# Editing a minibinder against ABC-three component system middle component 6

The target is ABC-three component system middle component 6 from Pseudomonadota, or possibly one domain of it.

Target sequence: MLLPREQSPWNCGYYLGAMALQALSQAPASKLDLPSLQDQMSLLTKRPISPTQVVAAAAWLYLIDAVRLDETGALQKCN

Starting binder sequence: SKKSESVSIEIFEKFVALLQILENAIEDPEKYDISVDRLSKMVDDLKEEVKKAKKKASKEKKKKKKFFLYIYEFLLKYMEKLLKELKDLQS

This is the structural model for those sequences.
Amino acid sequence: MLLPREQSPWNCGYYLGAMALQALSQAPASKLDLPSLQDQMSLLTKRPISPTQVVAAAAWLYLIDAVRLDETGALQKCN
Amino acid sequence: SKKSESVSIEIFEKFVALLQILENAIEDPEKYDISVDRLSKMVDDLKEEVKKAKKKASKEKKKKKKFFLYIYEFLLKYMEKLLKELKDLQS
């Protein structure tokens, strides 16, 4: 069985976004680059997180203004 | 603006679809019988779309465009890795 609703980036982004925010909150200065965010999300969920999944979470967080990209290429949690 | 964001989302959806095809082909090569040459062409087409988006972004205000370009560069590296893995499975 696939995802229950086949719903789309909305559900994947929201759920994975919460895990990404938790990973960022635990990181120094609340920032991680994408490879580090991927690793931390894998630890939090106890599952391998693909690059596609970490990007879906990051994109959703960015669209709701929860993260920004700093000058070094790291994602940083907004206020 | 609205037009810029719509194009970025459209490109992102293409990335997700192609990545899913690549991941499926590696996981179950007998079920997903797609040639590496065809997949490589699809990746090259996405590279061209990213190149065009890069050109457009250098003309416009940068912050939102830089985020999606960063994501696309990250995903392109992953796609190239998957293509290499698929090619190795066929040797």

All structures and outcomes here are computed predictions, and none has been measured in an experiment.

## Step 1: E23N and K64V

In the starting binder, the initial baseline, E23 grazes the target's S50 and T52, and K64 lies against target Y62. Is this variant predicted to bind more strongly or more weakly than the baseline?

Prediction: More weakly. The model cannot place it reliably on the target. Both new side chains are shorter and may fall short of their partners.

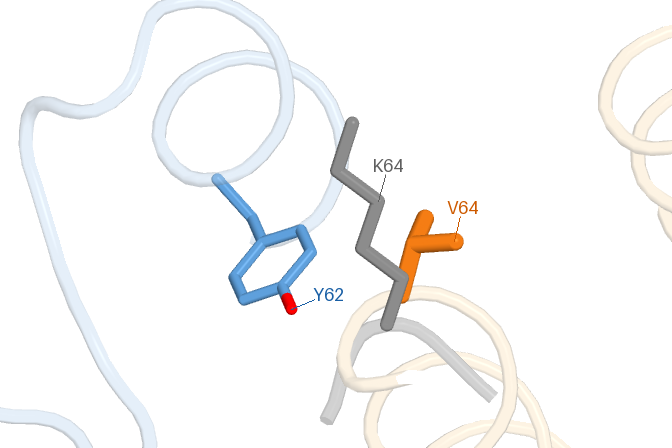
K64V beside target Y62, with the old side chain in gray, the new one in orange and target residues in blue. Each close-up shows one of several predicted models, with close polar atoms joined by dashes; some don't hold up in repeat predictions, and the text doesn't count them.

## Step 2: L19M and F67L

Binder L19 contacts target T52, while binder F67 rests on the target's A58, A59, Y62 and L75. Going by predicted binding, would you keep this variant or drop it?

Prediction: Drop it; binding suffers. No dependable pose emerges. Leucine may cover this hydrophobic patch less fully than a ring does, though L19M could share the blame.

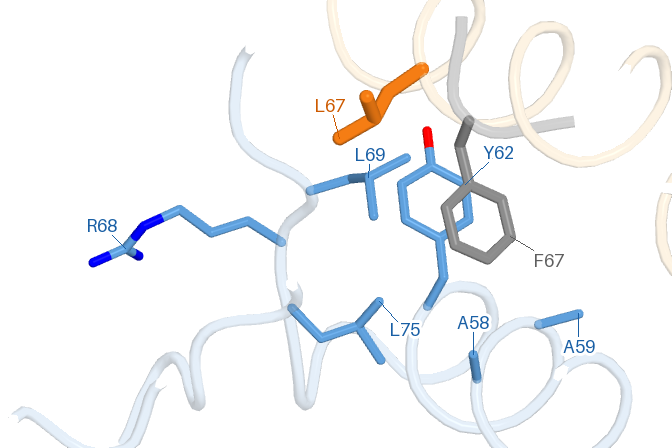
F67L with target A58, A59, Y62 and L75.

## Step 3: F74W and Y78M

Binder F74 nestles among the target's L34, P35, P51, V54 and V55, and binder Y78 leans on P51. Is predicted binding lower or higher after these edits?

Prediction: Lower. The docking becomes uncertain. Tryptophan may be too bulky for the space phenylalanine fills, but its effect cannot be separated from that of Y78M.

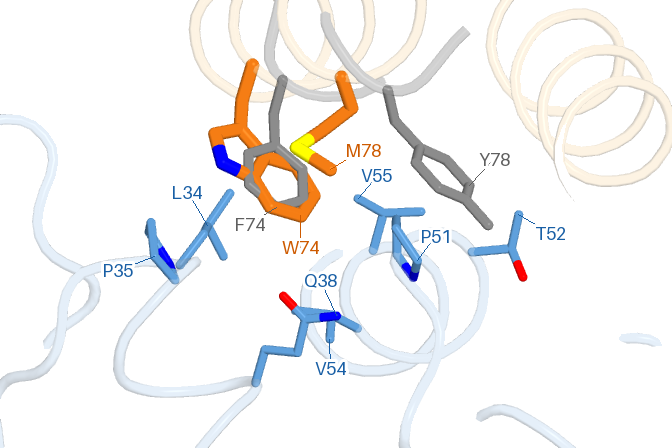
F74W and Y78M with target L34, P35, P51, V54 and V55.

## Step 4: L19N and K64R

Binder L19 touches target T52, and binder K64 touches target Y62. Say whether these edits raise predicted binding.

Prediction: They don't; they lower it. The binding geometry is unresolved. Arginine keeps lysine's charge, so the likelier cost is trading leucine's nonpolar surface for a small polar amide.

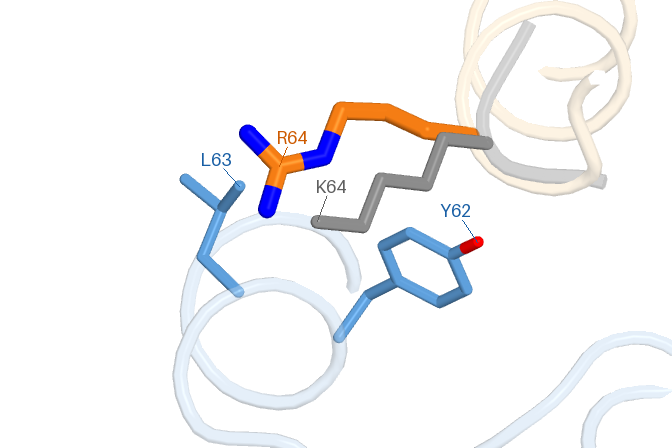
K64R with target Y62 and L63.

## Step 5: V16I, E23N, K66P and F74L

Binder V16 has no lasting target contact, E23 brushes target S50 and T52, K66 brushes target L69, and F74 sits in the hydrophobic patch around target L34 and V55. True or false: these edits make it a weaker binder in the model.

Prediction: True, it becomes weaker. No trustworthy complex forms. Proline may disrupt the binder's third helix and leucine may underfill the patch, but no single edit can be blamed.

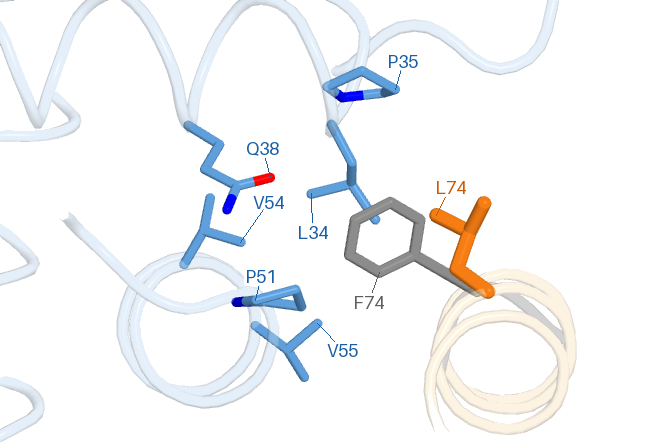
F74L with target L34, P35, P51, V54 and V55, the variant overlaid on the earlier design's pose.

## Step 6: K63D and L75M

Binder K63 only skims target Y62, and binder L75 packs against target V55. Is this variant expected to be a stronger or weaker binder than the baseline?

Prediction: Much stronger, and it becomes the baseline. D63 still skims Y62 and M75 still meets V55. Elsewhere, binder I9 and F68 reach target L63, while binder Y70 loses a hydrogen bond to the backbone of target L34. Flexible methionine may let the helix settle better, but the contacts do not show which edit matters.

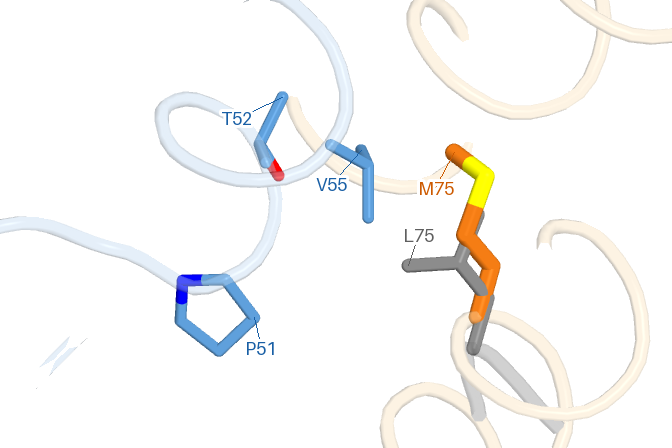
L75M with target P51, T52 and V55.

## Step 7: I71V and M75K

Binder I71 and M75 both press on target V55. On the model's evidence, would you keep this variant or drop it?

Prediction: Drop it; binding suffers badly. The binder has no well-defined placement. Lysine brings a charge up to a hydrophobic valine, a plausible penalty, while I71V trims the neighboring side chain.

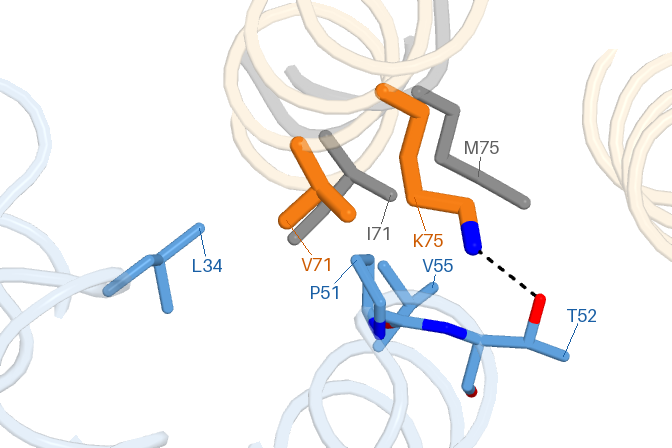
I71V and M75K with target L34, P51, T52 and V55.

## Step 8: D37A and I71V

Binder D37, in the second helix, makes no consistent target contact, while I71 rests on target V55. Is computed binding lower or higher after these edits?

Prediction: Far lower. Again the pose is in doubt, leaving no contacts to explain the loss. Either the smaller side chain at 71 in this baseline or an indirect effect of D37A could be responsible.

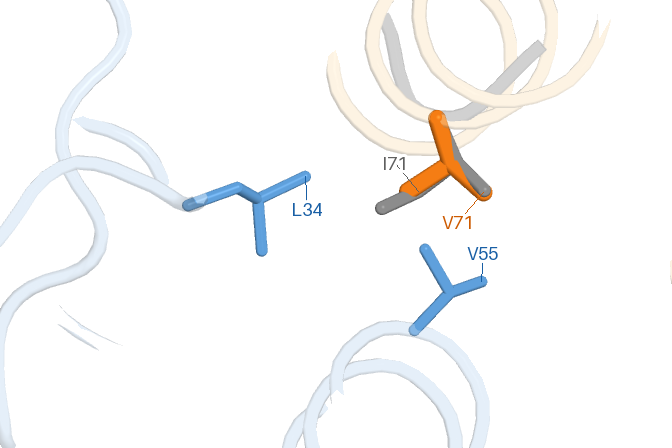
I71V with target L34 and V55.

## Step 9: K64F and Y78S

Binder K64 packs against target Y62 and shares a backbone hydrogen bond with it, and binder Y78 lies on target P51. Say whether these edits raise modelled binding.

Prediction: They do, and both enter the baseline. F64 and S78 retain those contacts. Binder L19 now reaches P51, E23 hydrogen-bonds to the backbone of target T52, and Y70 regains its bond to target L34, although I9 and F68 leave target L63. A ring may suit Y62, and a small serine may let the binder's first helix approach P51; neither edit is tested alone.

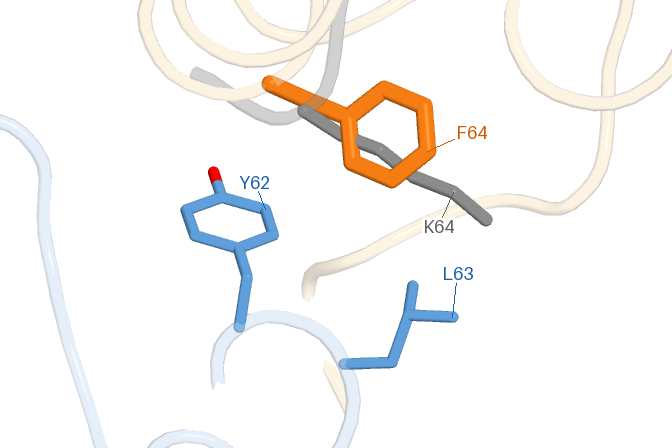
K64F with target Y62 and L63.

## Step 10: K3M and F74V

Binder K3 sits in a loop without a steady target partner, whereas F74 contacts the target's L34, P35, P51, V54 and V55. True or false: these edits weaken predicted binding.

Prediction: True, and by a wide margin. The model finds no convincing arrangement. F74V is the likelier cause, since valine is too short to span the patch and is less suited to a helix.

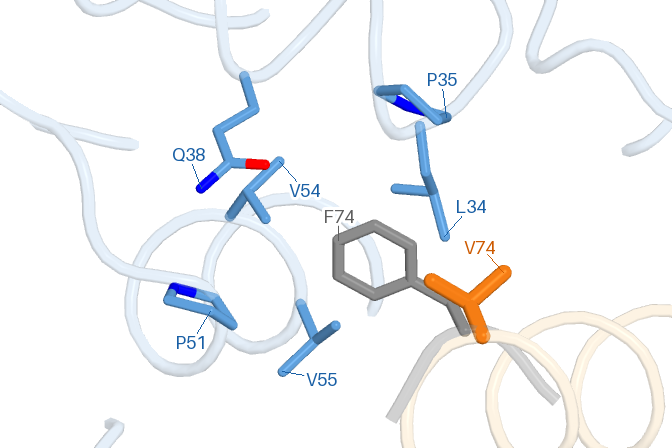
F74V with target L34, P35, P51, V54 and V55, the variant superimposed on the earlier design's pose.

## Step 11: Q20F and F74Y

Binder Q20 lightly touches target T52, and F74 occupies the patch between target L34 and P51. Is this variant predicted to be stronger or weaker than the baseline?

Prediction: Much weaker. F20 only grazes the target's L2, L3 and T52. Y74 gains a hydrogen bond to target Q38 but loses target V54, while binder Y70 parts from target L75 and binder I71 from target L34. Accommodating the hydroxyl may shift the ring and loosen nearby packing, though Q20F may also contribute.

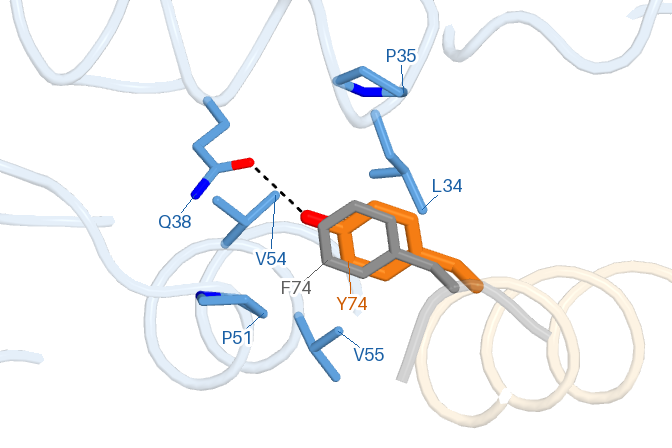
F74Y with target L34, P35, Q38, P51, V54 and V55.

## Step 12: F12L and F67L

Binder F12 touches target A59, and binder F67 covers the target's A58, A59, Y62 and L75. Judging by predicted binding, would you keep this variant or drop it?

Prediction: Drop it; binding falls sharply. No reliable pose is found. The target's alanines offer little bulk, so the binder probably needs large side chains to fill the space above them.

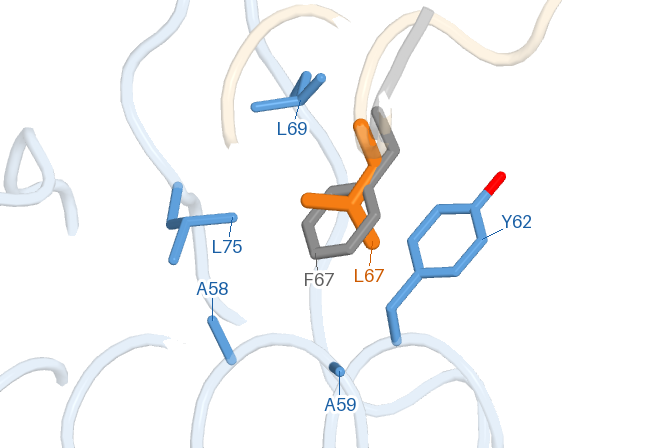
F67L with target A58, A59, Y62, L69 and L75.

## Step 13: I71V and Y72F

Binder I71 contacts target L34 and V55, while Y72 has no regular target contact. Is expected binding lower or higher after these edits?

Prediction: Higher, so both are carried forward. V71 keeps V55 but gives up L34, and F72 stays off the interface. The contacts do not explain the gain. Since I71V also appears in the losses of steps 7 and 8, its effect may depend on the surrounding sequence, or its partner edits may decide the outcome.

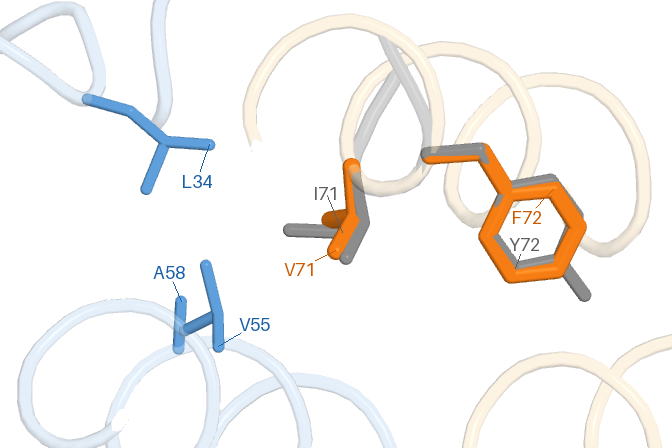
I71V and Y72F with target L34, V55 and A58.

## Step 14: Y70V and E85Q

Binder Y70 hydrogen-bonds to the backbone of target L34 and G73 and packs against the target's L34, L69, G73 and L75. Binder E85 has no persistent target partner. Say whether these edits raise predicted binding.

Prediction: They don't; they lower it. V70 retains only L69, and Q85 remains out of contact. Losing tyrosine's reach and hydrogen bonds is the probable cause.

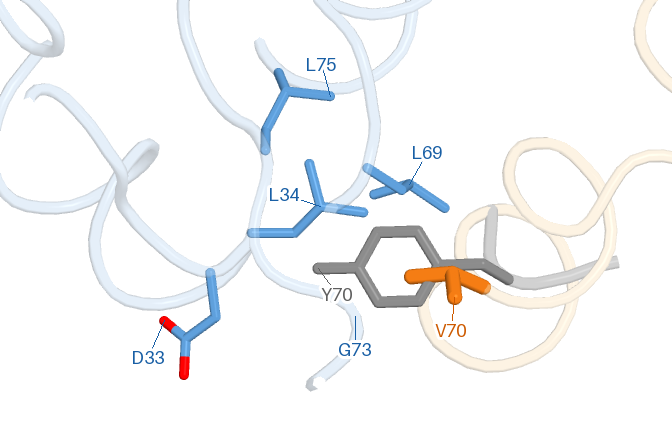
Y70V with target L34, L69, G73 and L75.

## Step 15: E23H and F74Y

Binder E23 hydrogen-bonds to both the backbone and side chain of target T52, and F74 fills its patch beside target P51. True or false: these edits weaken computed binding.

Prediction: True, it becomes far weaker. The placement is unreliable. Histidine may not reproduce glutamate's bonds, and tyrosine again adds a polar group to a largely nonpolar site.

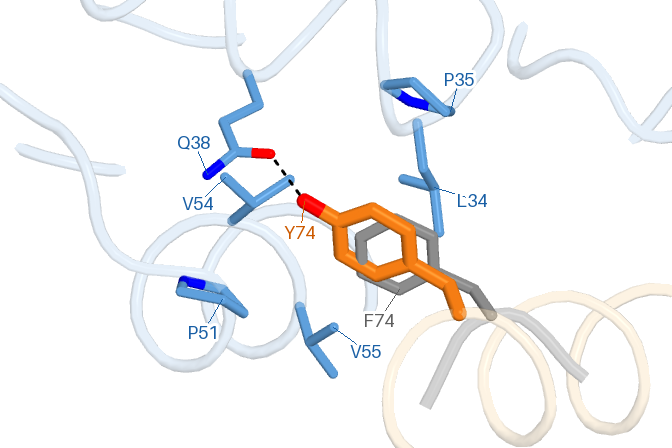
F74Y with target L34, P35, Q38, P51, V54 and V55.

## Step 16: E23D and Y70F

Binder E23 hydrogen-bonds to target T52, and binder Y70 to the backbone of target L34 and G73. Is this variant modelled as a stronger or weaker binder than the baseline?

Prediction: Much weaker. The model settles on no credible pose. Though conservative, both edits threaten hydrogen bonds: aspartate is a carbon shorter than glutamate, and phenylalanine lacks tyrosine's hydroxyl.

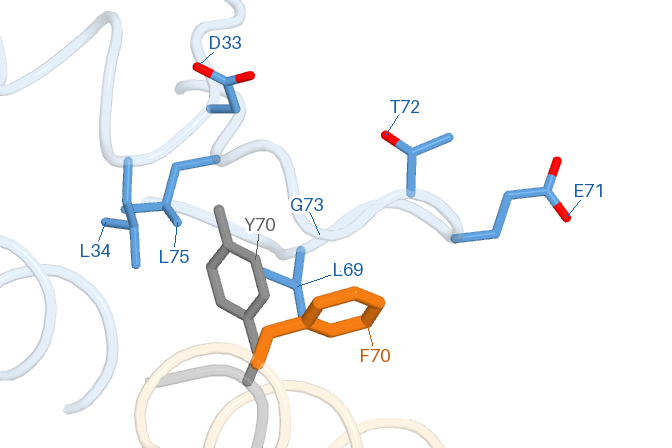
Y70F with target D33, L34, L69, G73 and L75.

## Step 17: Q20N and Y70I

Binder Q20 brushes target T52, while Y70 combines packing and hydrogen bonds around target L34 and G73. Given its predicted binding, would you keep this variant or drop it?

Prediction: Drop it; binding suffers greatly. N20 still brushes T52. I70 touches target L69 and G73 but loses the hydrogen bonds and the packing on target L34 and L75. Binder F67 picks up L69, which apparently cannot compensate.

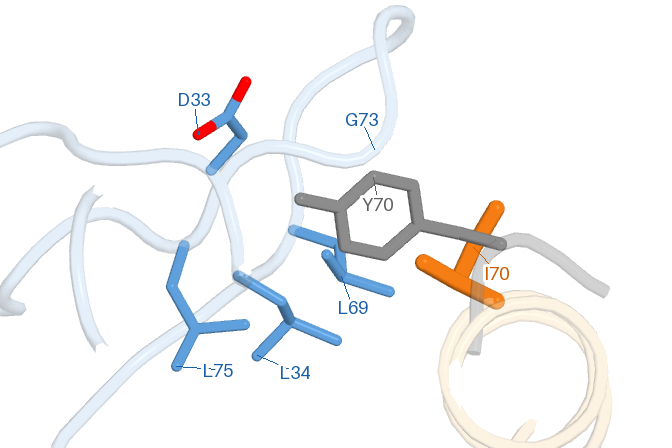
Y70I with target L34, L69, G73 and L75.

## Step 18: F12L and Y70F

Binder F12 lies on target V55 and A59, and Y70 bridges target L34 and G73. Is predicted binding lower or higher after these edits?

Prediction: Far lower. L12 merely grazes V55, and F70 keeps only target L69 and G73, without hydrogen bonds. Binder L19 also loses its packing on target T52, and F64 its hold on target Y62. Such scattered losses suggest that the whole binder shifts when these two positions are changed together.

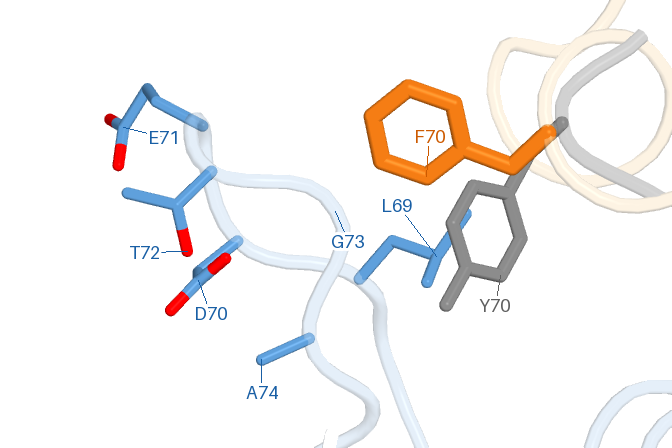
Y70F with target L69 through A74, the old binder overlaid on the new pose.

## Step 19: I11L, L39A, K56V and D88E

None of these binder residues touches the target consistently: I11, L39 and D88 lie in the first, second and third helices, and K56 in a loop. Say whether these edits raise expected binding.

Prediction: They do, and all are kept. The new residues also stay off the interface, while binder E23 adds packing against target P51. The edits may subtly adjust the binder's fold, but the contacts do little to explain the gain.

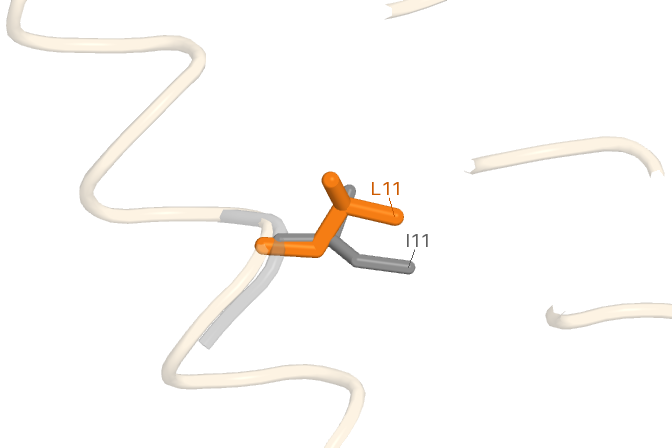
I11L, with no target residue close enough to be drawn.

## The final design

The step 19 variant is the best overall, with a confidently modelled interface and much stronger predicted binding than the start. It carries I11L, L39A, K56V, K63D, K64F, I71V, Y72F, L75M, Y78S and D88E.

Final binder sequence: SKKSESVSIELFEKFVALLQILENAIEDPEKYDISVDRASKMVDDLKEEVKKAKKVASKEKKDFKKFFLYVFEFMLKSMEKLLKELKELQS

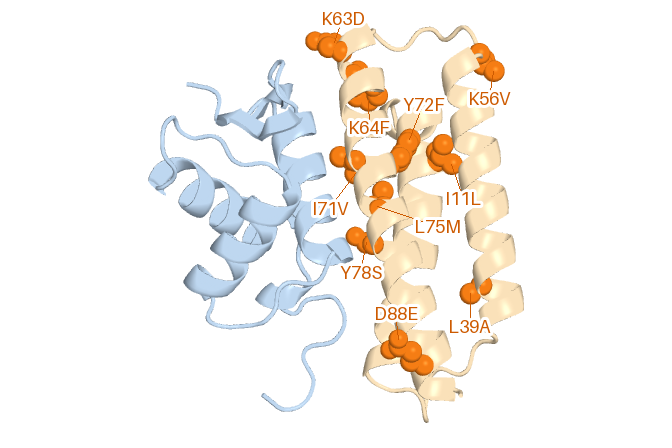
The final complex, with the target in pale blue, the binder in pale orange and side chains that differ from the start as orange spheres.

## What this target wants from a binder

The predictions favor a mostly hydrophobic face built on three aromatic residues in the binder's third helix. F74 fills the patch formed by target L34, P35, P51, V54 and V55. F67 covers target A58, A59, Y62 and L75. Y70 supplies both a ring for packing and hydrogen bonds to the backbone of target L34 and G73.

Around these, they favor nonpolar V71 and M75 against target V55, F64 against target Y62 and L63, and D63 nearby in a backbone hydrogen bond with Y62. A small serine suffices at binder position 78, beside target P51. From the first helix, F12 covers target V55 and A59, L19 packs on target P51 and T52, and E23 has the length to hydrogen-bond to T52.

The predictions argue against resizing F74 or adding a hydroxyl to it, replacing Y70, shrinking F12 or F67, replacing L19 or E23, and putting lysine at position 75. Because every step combines edits, these preferences are inferences, best supported at binder positions 70 and 74, where several different replacements all accompany weaker predicted binding.